Substitutions in a minibinder against a PadR domain protein

The target is the transcription regulator PadR N-terminal domain-containing protein of Ferroacidibacillus organovorans.

Target sequence: MQIDFGGLIILEGQMVKGFIDGILLSILSERESYGYDMMKTVQERTDRQLEIKEGTLYPALRRLEAEGFIVGKWATHEQGARRRYYHITQNGKNELQRMKASWSKNYRIINTFLKEDYSL

Starting binder sequence: QSREERRREARHDFGGALYYARVEAEAAGETDPGAILARALRDLIRETAQVPYTAEQQEVFLEVLREQ

Modelled complex:
Amino acid sequence: MQIDFGGLIILEGQMVKGFIDGILLSILSERESYGYDMMKTVQERTDRQLEIKEGTLYPALRRLEAEGFIVGKWATHEQGARRRYYHITQNGKNELQRMKASWSKNYRIINTFLKEDYSL
Amino acid sequence: QSREERRREARHDFGGALYYARVEAEAAGETDPGAILARALRDLIRETAQVPYTAEQQEVFLEVLREQ
Repeated sequence: MQIDFGGLIILEGQMVKGFIDGILLSILSERESYGYDMMKTVQERTDRQLEIKEGTLYPALRRLEAEGFIVGKWATHEQGARRRYYHITQNGKNELQRMKASWSKNYRIINTFLKEDYSL
Repeated sequence: QSREERRREARHDFGGALYYARVEAEAAGETDPGAILARALRDLIRETAQVPYTAEQQEVFLEVLREQ
């Protein structure tokens, strides 16, 4: 199944979900953030090779919040559309570390068969 | 911040607000997709009327509404 991420062709739904969740937790492990800021951060850090649109971003944040990995709070009513600010919980930090370990293992397995000439 | 970036940011913020309005409509018992959207838009418009918006933000909000 393919999901459109602004031009990114994705392998499978579960793998895509894991990538997005880990990316968002990684950003939130560095600082409190909100939806647009996270989308901008992903674009900037990937040289605009990855764009996480609202239709993918907000369901992922809701899932992470429901699982207790992040906590969201509405900004006080000051101006403009309301924003939900998120920060990572200790459970979220633990899960991020588990995801990093799992990714490293999977990357090594995949490289056994998808050999590259030189590592970057 | 450029005008284009301010407008993109505002559009994204309204998109997020609309997403949560749909979630709230679903939590309130709406199951029909059309009814979910209608309630979400009504709630978003009501919320928007209660806070100050720049003229630019208002233009973007109207664009978002028109696309629905």

All structures and effects on binding described here are computed predictions, not measurements.

1. With leucine in place of Ala10, arginine in place of Gly15, phenylalanine in place of Ala21 and leucine in place of Ile45, the binder's predicted hold on the target tightens. On the binder's first helix, Leu10 now meets target Ala81, Arg15 forms a salt bridge with target Glu54, and Phe21 lies against target Trp74, while Leu45 makes no lasting contact. Larger side chains probably reach surface that glycine and alanine leave unused, but the pose shifts and no substitution can be credited alone. All four are carried forward.

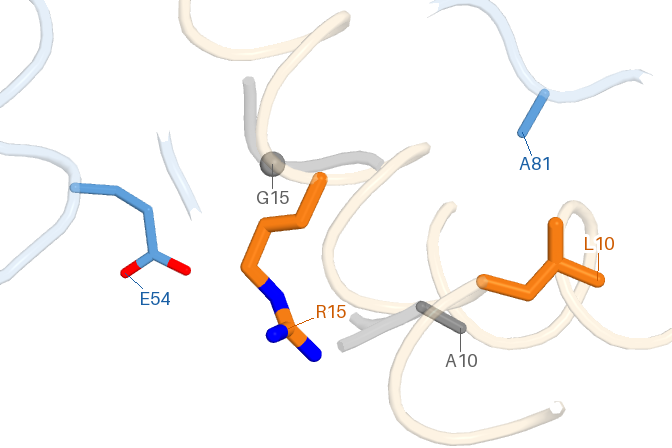
Arginine in place of Gly15 and leucine in place of Ala10 near target Glu54 and Ala81, with old side chains gray, new ones orange and target residues blue. These views use one predicted model apiece and draw its polar contacts as dashes; the description keeps to bonds found in a majority of the models.

2. For glutamate in place of Tyr20, aspartate in place of Glu24 and alanine in place of Val51, binding is expected to fall. Glu20 keeps the tyrosine's contacts with target Trp74 and Arg84 and, like Asp24, pairs with target Arg62. The binder shifts, however, lifting its Val23 off target Tyr58 and Pro59. Burying a carboxylate among aromatic rings may cost more than the new salt bridge returns. The substitutions are dropped.

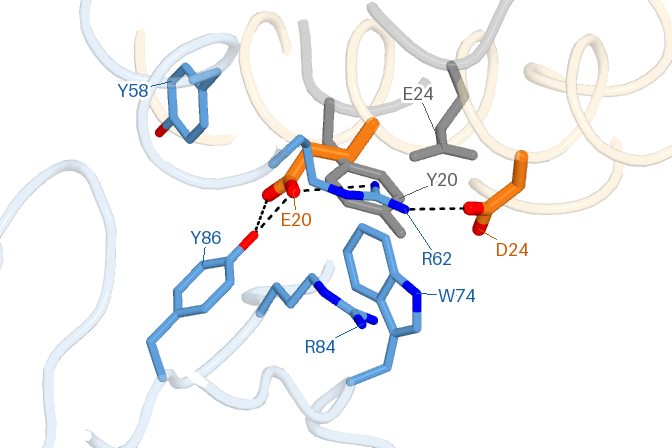
Glutamate in place of Tyr20 and aspartate in place of Glu24, with target Tyr58, Arg62, Trp74 and Arg84.

3. Here methionine in place of Glu24, asparagine in place of Glu47 and leucine in place of Val51 are examined. Predicted binding is greatly diminished, and no reliable complex emerges. The two glutamates pair with target Arg62 and Arg82 beforehand, so their lost charge is a plausible cause. None is kept.

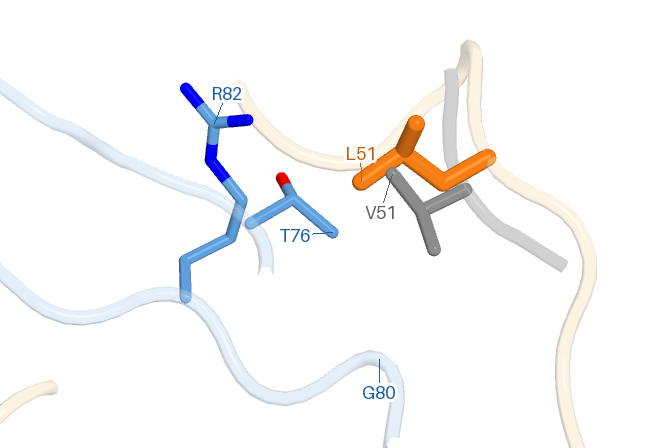
Leucine in place of Val51, overlaid on the earlier pose, with target Thr76, Gly80 and Arg82.

4. For histidine in place of both Arg15 and Tyr20, with isoleucine in place of Glu47, the computed effect on binding is strongly unfavorable. His20 and Ile47 still rest against target Trp74, but the pose moves and the salt bridges to target Glu54, Arg62 and Arg82 disappear. Packing alone apparently cannot compensate, and the variant is discarded.

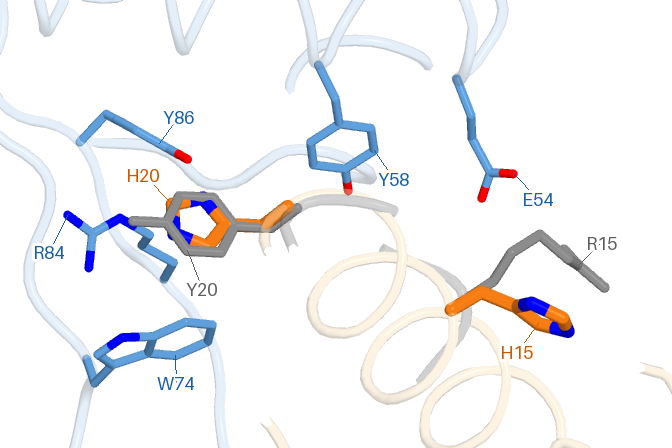
Histidine in place of Tyr20 and Arg15, with target Glu54, Trp74 and Arg84.

5. Carrying glutamine in place of Glu9 and methionine in place of Leu10, the binder is predicted to bind much like the best design so far. Gln9 trades a salt bridge with target Arg83 for packing there and on target Tyr36, plus a hydrogen bond to target Tyr34. Met10 leaves target Ala81, and binder Arg15 and Glu47 lose their salt bridges. The new contacts may offset these losses. Neither substitution is adopted.

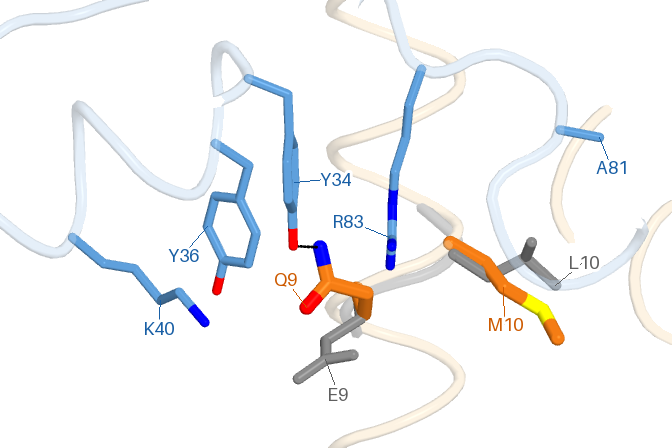
Glutamine in place of Glu9 and methionine in place of Leu10, with target Tyr34, Tyr36, Ala81 and Arg83.

6. Once glutamine in place of Arg8 and methionine in place of Asp13 are introduced, modelled binding weakens. Binder position 8 only grazes target Tyr36 either way. Met13 touches target Ala81 and Arg83 but cannot pair with the arginine's charge as aspartate does, which seems the likelier cause. Binder Arg15 also loses its salt bridge. Both substitutions are dropped.

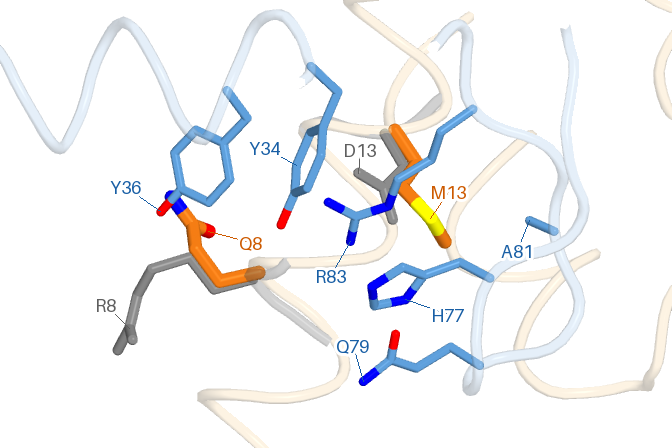
Methionine in place of Asp13 and glutamine in place of Arg8, with target Tyr36, Ala81 and Arg83.

7. With alanine in place of Val23, glycine in place of Ala27 and glutamate in place of Gln57, the binder's predicted hold tightens. On the third helix, Glu57 exchanges contact with target Gln79 for a salt bridge to target Arg82, which binder Glu47 releases. Ala23 touches only target Arg62, Gly27 leaves the interface, and the pose adjusts, bringing binder His12 against target Glu54. The new pairing and the reduced bulk may both help. All three substitutions are carried forward.

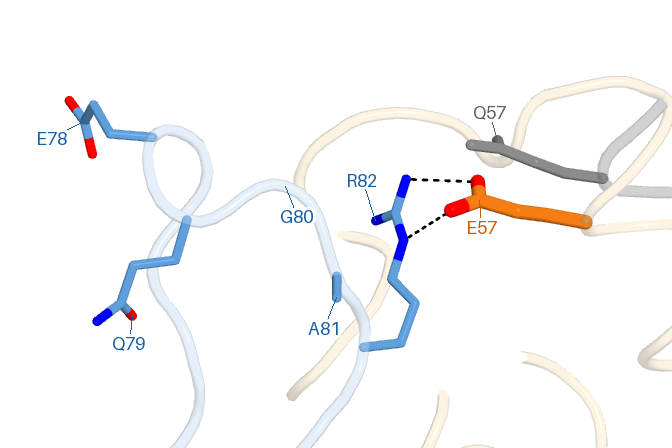
Glutamate in place of Gln57, with the target loop from Glu78 to Arg82.

8. For tryptophan in place of Phe21, serine in place of Val51 and arginine in place of Tyr53, binding is expected to fall. Trp21 still meets target Trp74. In the binder's loop, Ser51 keeps its backbone hydrogen bond to target Arg82 but loses target His77. Arg53 puts a positive charge beside that same arginine, where tyrosine previously packs, suggesting repulsion. The variant is set aside.

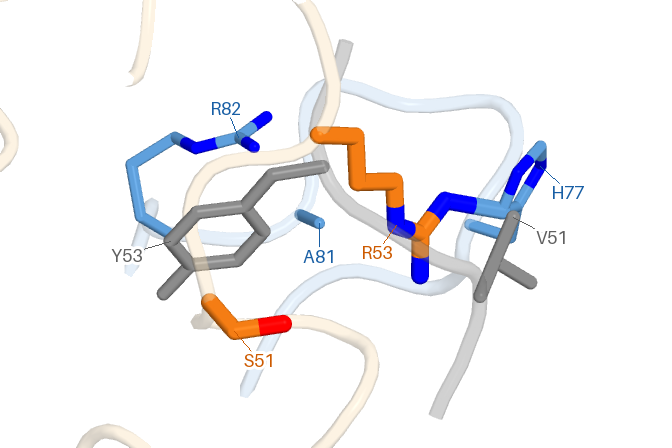
Arginine in place of Tyr53 and serine in place of Val51, with target His77, Ala81 and Arg82.

9. Here threonine in place of Glu9, arginine in place of Tyr19, proline in place of Glu47 and serine in place of Thr48 are examined. Predicted binding is sharply diminished, and the binder cannot be placed with confidence. Threonine cannot supply the salt bridge to target Arg83, and proline may distort the binder's second helix. None is retained.

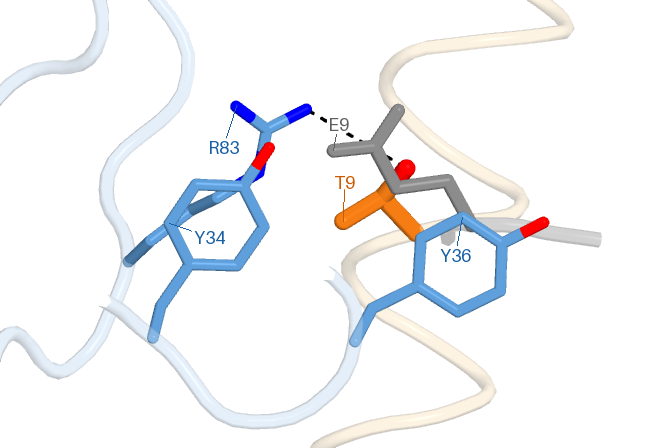
Threonine in place of Glu9, with target Tyr34, Tyr36 and Arg83.

10. For glutamine in place of Glu5, glycine in place of Glu9, glutamate in place of Asp13 and histidine in place of Phe14, the computed effect on binding is strongly unfavorable. Both acidic partners of target Arg83 change, and glycine may loosen the first helix, though without a dependable pose these explanations are conjecture. The set is dropped.

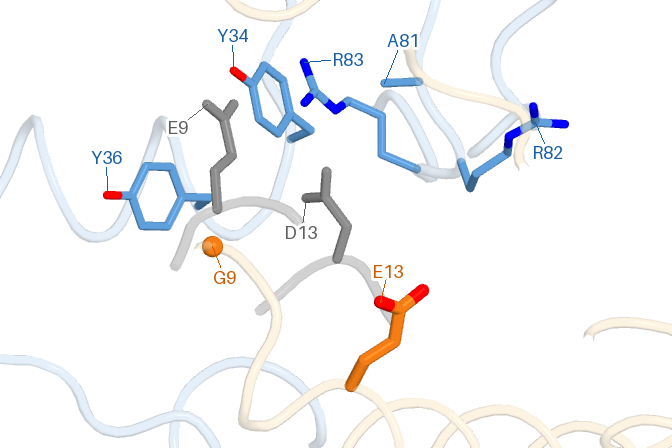
Glutamate in place of Asp13 and glycine in place of Glu9, overlaid on the earlier pose, with target Tyr34, Tyr36 and Arg83.

11. Carrying aspartate in place of Glu24, leucine in place of Tyr53 and tyrosine in place of Glu57, the binder is predicted to bind far worse than the best design so far. Asp24 still pairs with target Arg62. The damage probably centers on target Arg82, which loses its salt bridge to binder position 57, its packing with binder positions 14 and 53, and its hydrogen bond to binder Thr48. Nothing is kept.

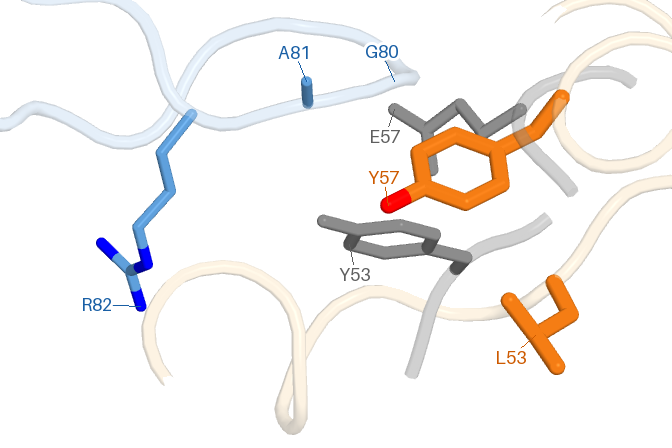
Tyrosine in place of Glu57 and leucine in place of Tyr53, with target Gly80, Ala81 and Arg82.

12. Once tyrosine is introduced in place of Glu24 and Glu47, and aspartate in place of Thr48 and Glu57, modelled binding becomes much weaker. The pose is uncertain, but Tyr24 lacks the charge that pairs with target Arg62, and Asp57 may be too short to reach target Arg82. The variant is discarded.

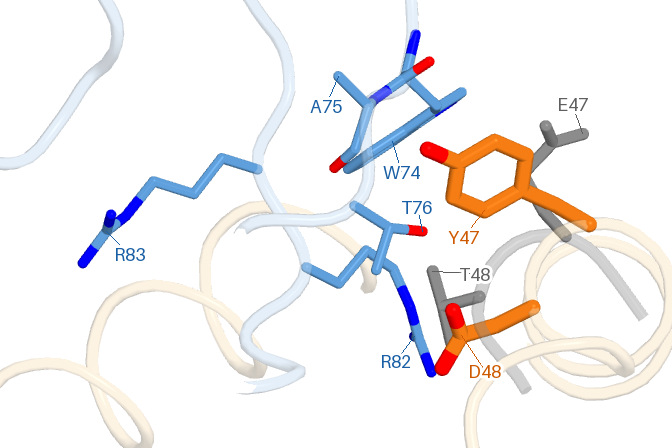
Tyrosine in place of Glu47 and aspartate in place of Thr48, with target Trp74 and Arg82.

13. With alanine in place of Gly27 and proline in place of Ala55, the binder's predicted hold tightens. Direct contacts explain little, since Ala27 only brushes target Arg62 and Pro55 has no lasting partner. Elsewhere, binder Tyr19 moves from target Tyr58 to target Glu54 and Gly55, and binder Tyr20 gains target Arg62. Alanine may steady the first helix, and proline the start of the third. Both are carried forward.

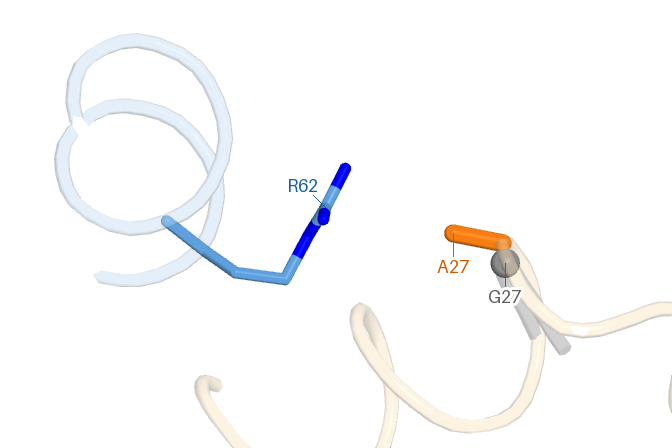
Alanine in place of Gly27 near target Arg62, with the earlier binder overlaid on the new pose.

14. For tyrosine in place of Asp13 and phenylalanine in place of Gly16, binding is expected to fall. Phe16 reaches a largely aromatic patch including target Tyr58, Trp74 and Tyr86. However, Tyr13 forfeits the salt bridge to target Arg83, and binder His12 parts from target Tyr58. These losses seem to outweigh the added packing, and neither substitution is kept.

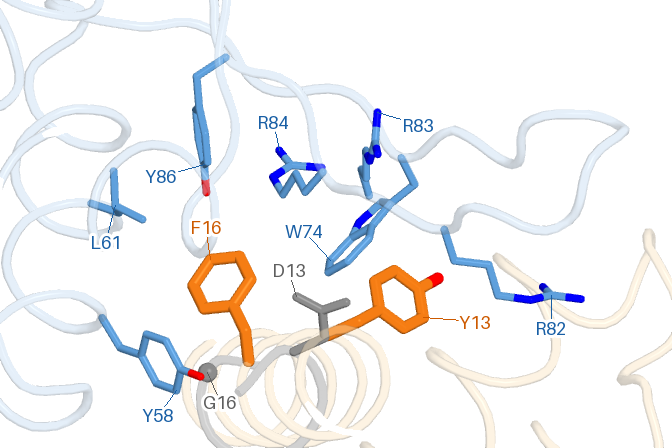
Tyrosine in place of Asp13 and phenylalanine in place of Gly16, with target Tyr58, Trp74, Arg83 and Tyr86.

15. Here proline in place of Glu9, asparagine in place of Tyr19, phenylalanine in place of Glu24 and arginine in place of Glu47 are examined. Predicted binding is greatly diminished, leaving no trustworthy pose to inspect. Pro9 removes a charged partner of target Arg83 and may kink the first helix, while Arg47 could repel target Arg82. The set is dropped.

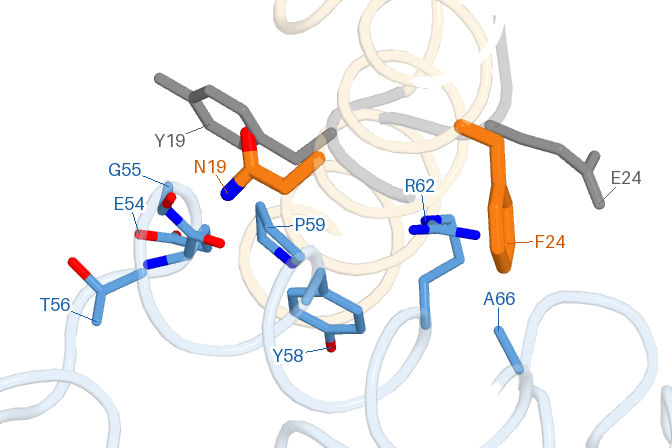
Phenylalanine in place of Glu24 and asparagine in place of Tyr19, overlaid on the earlier pose, with target Glu54, Gly55 and Arg62.

16. For glutamate in place of Asp13, valine in place of Ala23, glutamine in place of Glu24 and lysine in place of Glu57, the computed effect on binding is strongly unfavorable. Reversing the charge that faces target Arg82 is a likely contributor, although the complex is too uncertain to confirm it. None is adopted.

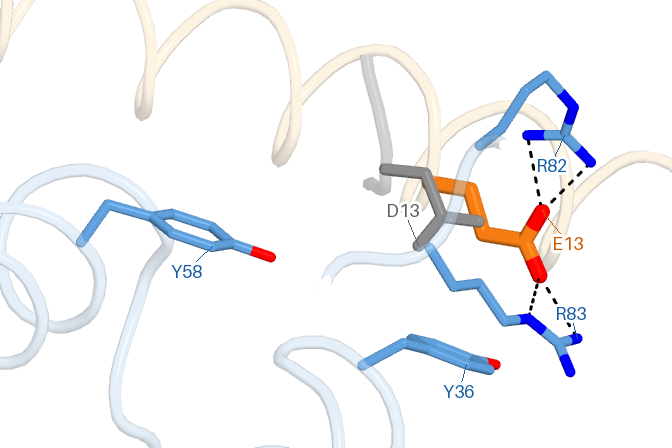
Glutamate in place of Asp13, with target Tyr36, Tyr58, Arg82 and Arg83.

17. Carrying alanine in place of Arg15 and tyrosine in place of Glu57, the binder is predicted to bind far worse than the best design so far. Ala15 scarcely reaches target Glu54, Tyr57 rests on target Gly80 instead of pairing with target Arg82, and the pose moves. Losing both salt bridges plausibly explains the decline. The variant is set aside.

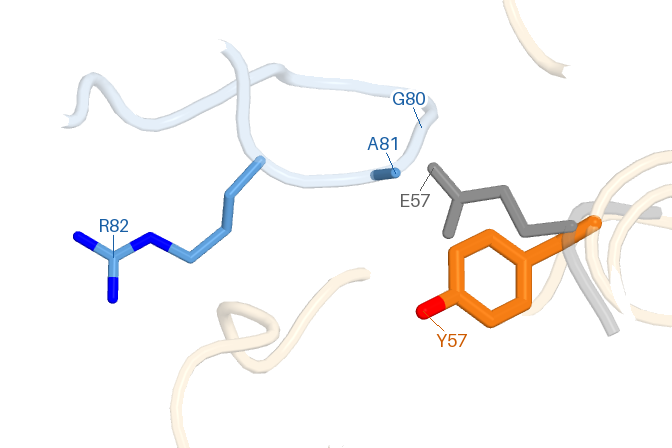
Tyrosine in place of Glu57, with target Gly80, Ala81 and Arg82.

18. Once histidine in place of Arg15, phenylalanine in place of Ala27, glutamine in place of Glu47 and alanine in place of Val51 are introduced, modelled binding becomes much weaker. Phe27 gains packing on target Arg62 and Ala66, and Gln47 on target Arg82. Yet the repositioned binder loses the salt bridges from its position 15 to target Glu54 and its Glu9 to target Arg83, and Ala51 lacks the backbone hydrogen bond to target Arg82. The polar losses probably dominate, and nothing is kept.

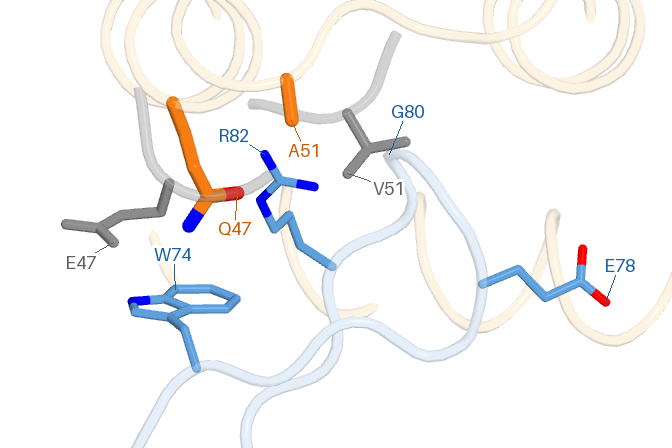
Alanine in place of Val51 and glutamine in place of Glu47, with target Trp74, Glu78, Gly80 and Arg82.

The best design overall comes from trial 13 and is predicted to bind far better than the start, with a confidently modelled interface. Its new residues are Leu10, Arg15, Phe21, Ala23, Leu45, Pro55 and Glu57.

Final binder sequence: QSREERRRELRHDFRGALYYFRAEAEAAGETDPGAILARALRDLLRETAQVPYTPEEQEVFLEVLREQ

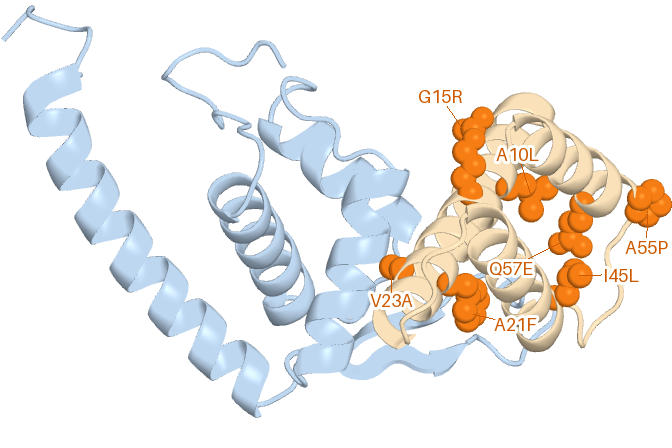
The final complex, with the target pale blue, the binder pale orange and side chains that differ from the start as orange spheres.

The predictions favor a binder that complements this target's charges: Glu9 and Asp13 facing target Arg83, Arg15 facing target Glu54, and Glu57 facing target Arg82. Glutamine appears tolerable at position 9. Target Arg82 is further held by binder Tyr53 and the backbone of binder Thr48, Val51 and Pro52. Rings on the first helix supply much of the packing, with His12 on target Tyr36 and Tyr58, Tyr19 on target Glu54 and Gly55, Tyr20 on target Arg62 and Arg84, and Phe21 on target Trp74. The favored binder also has a small residue at position 23, alanine at 27 together with proline at 55, and glutamates at 24 and 47. Because substitutions come in groups, these individual preferences are inferences. The predictions disfavor variants that put positive charge near target Arg82, remove the acid at position 13 or 57, insert proline within the contacting helices, or add bulk at the expense of salt bridges.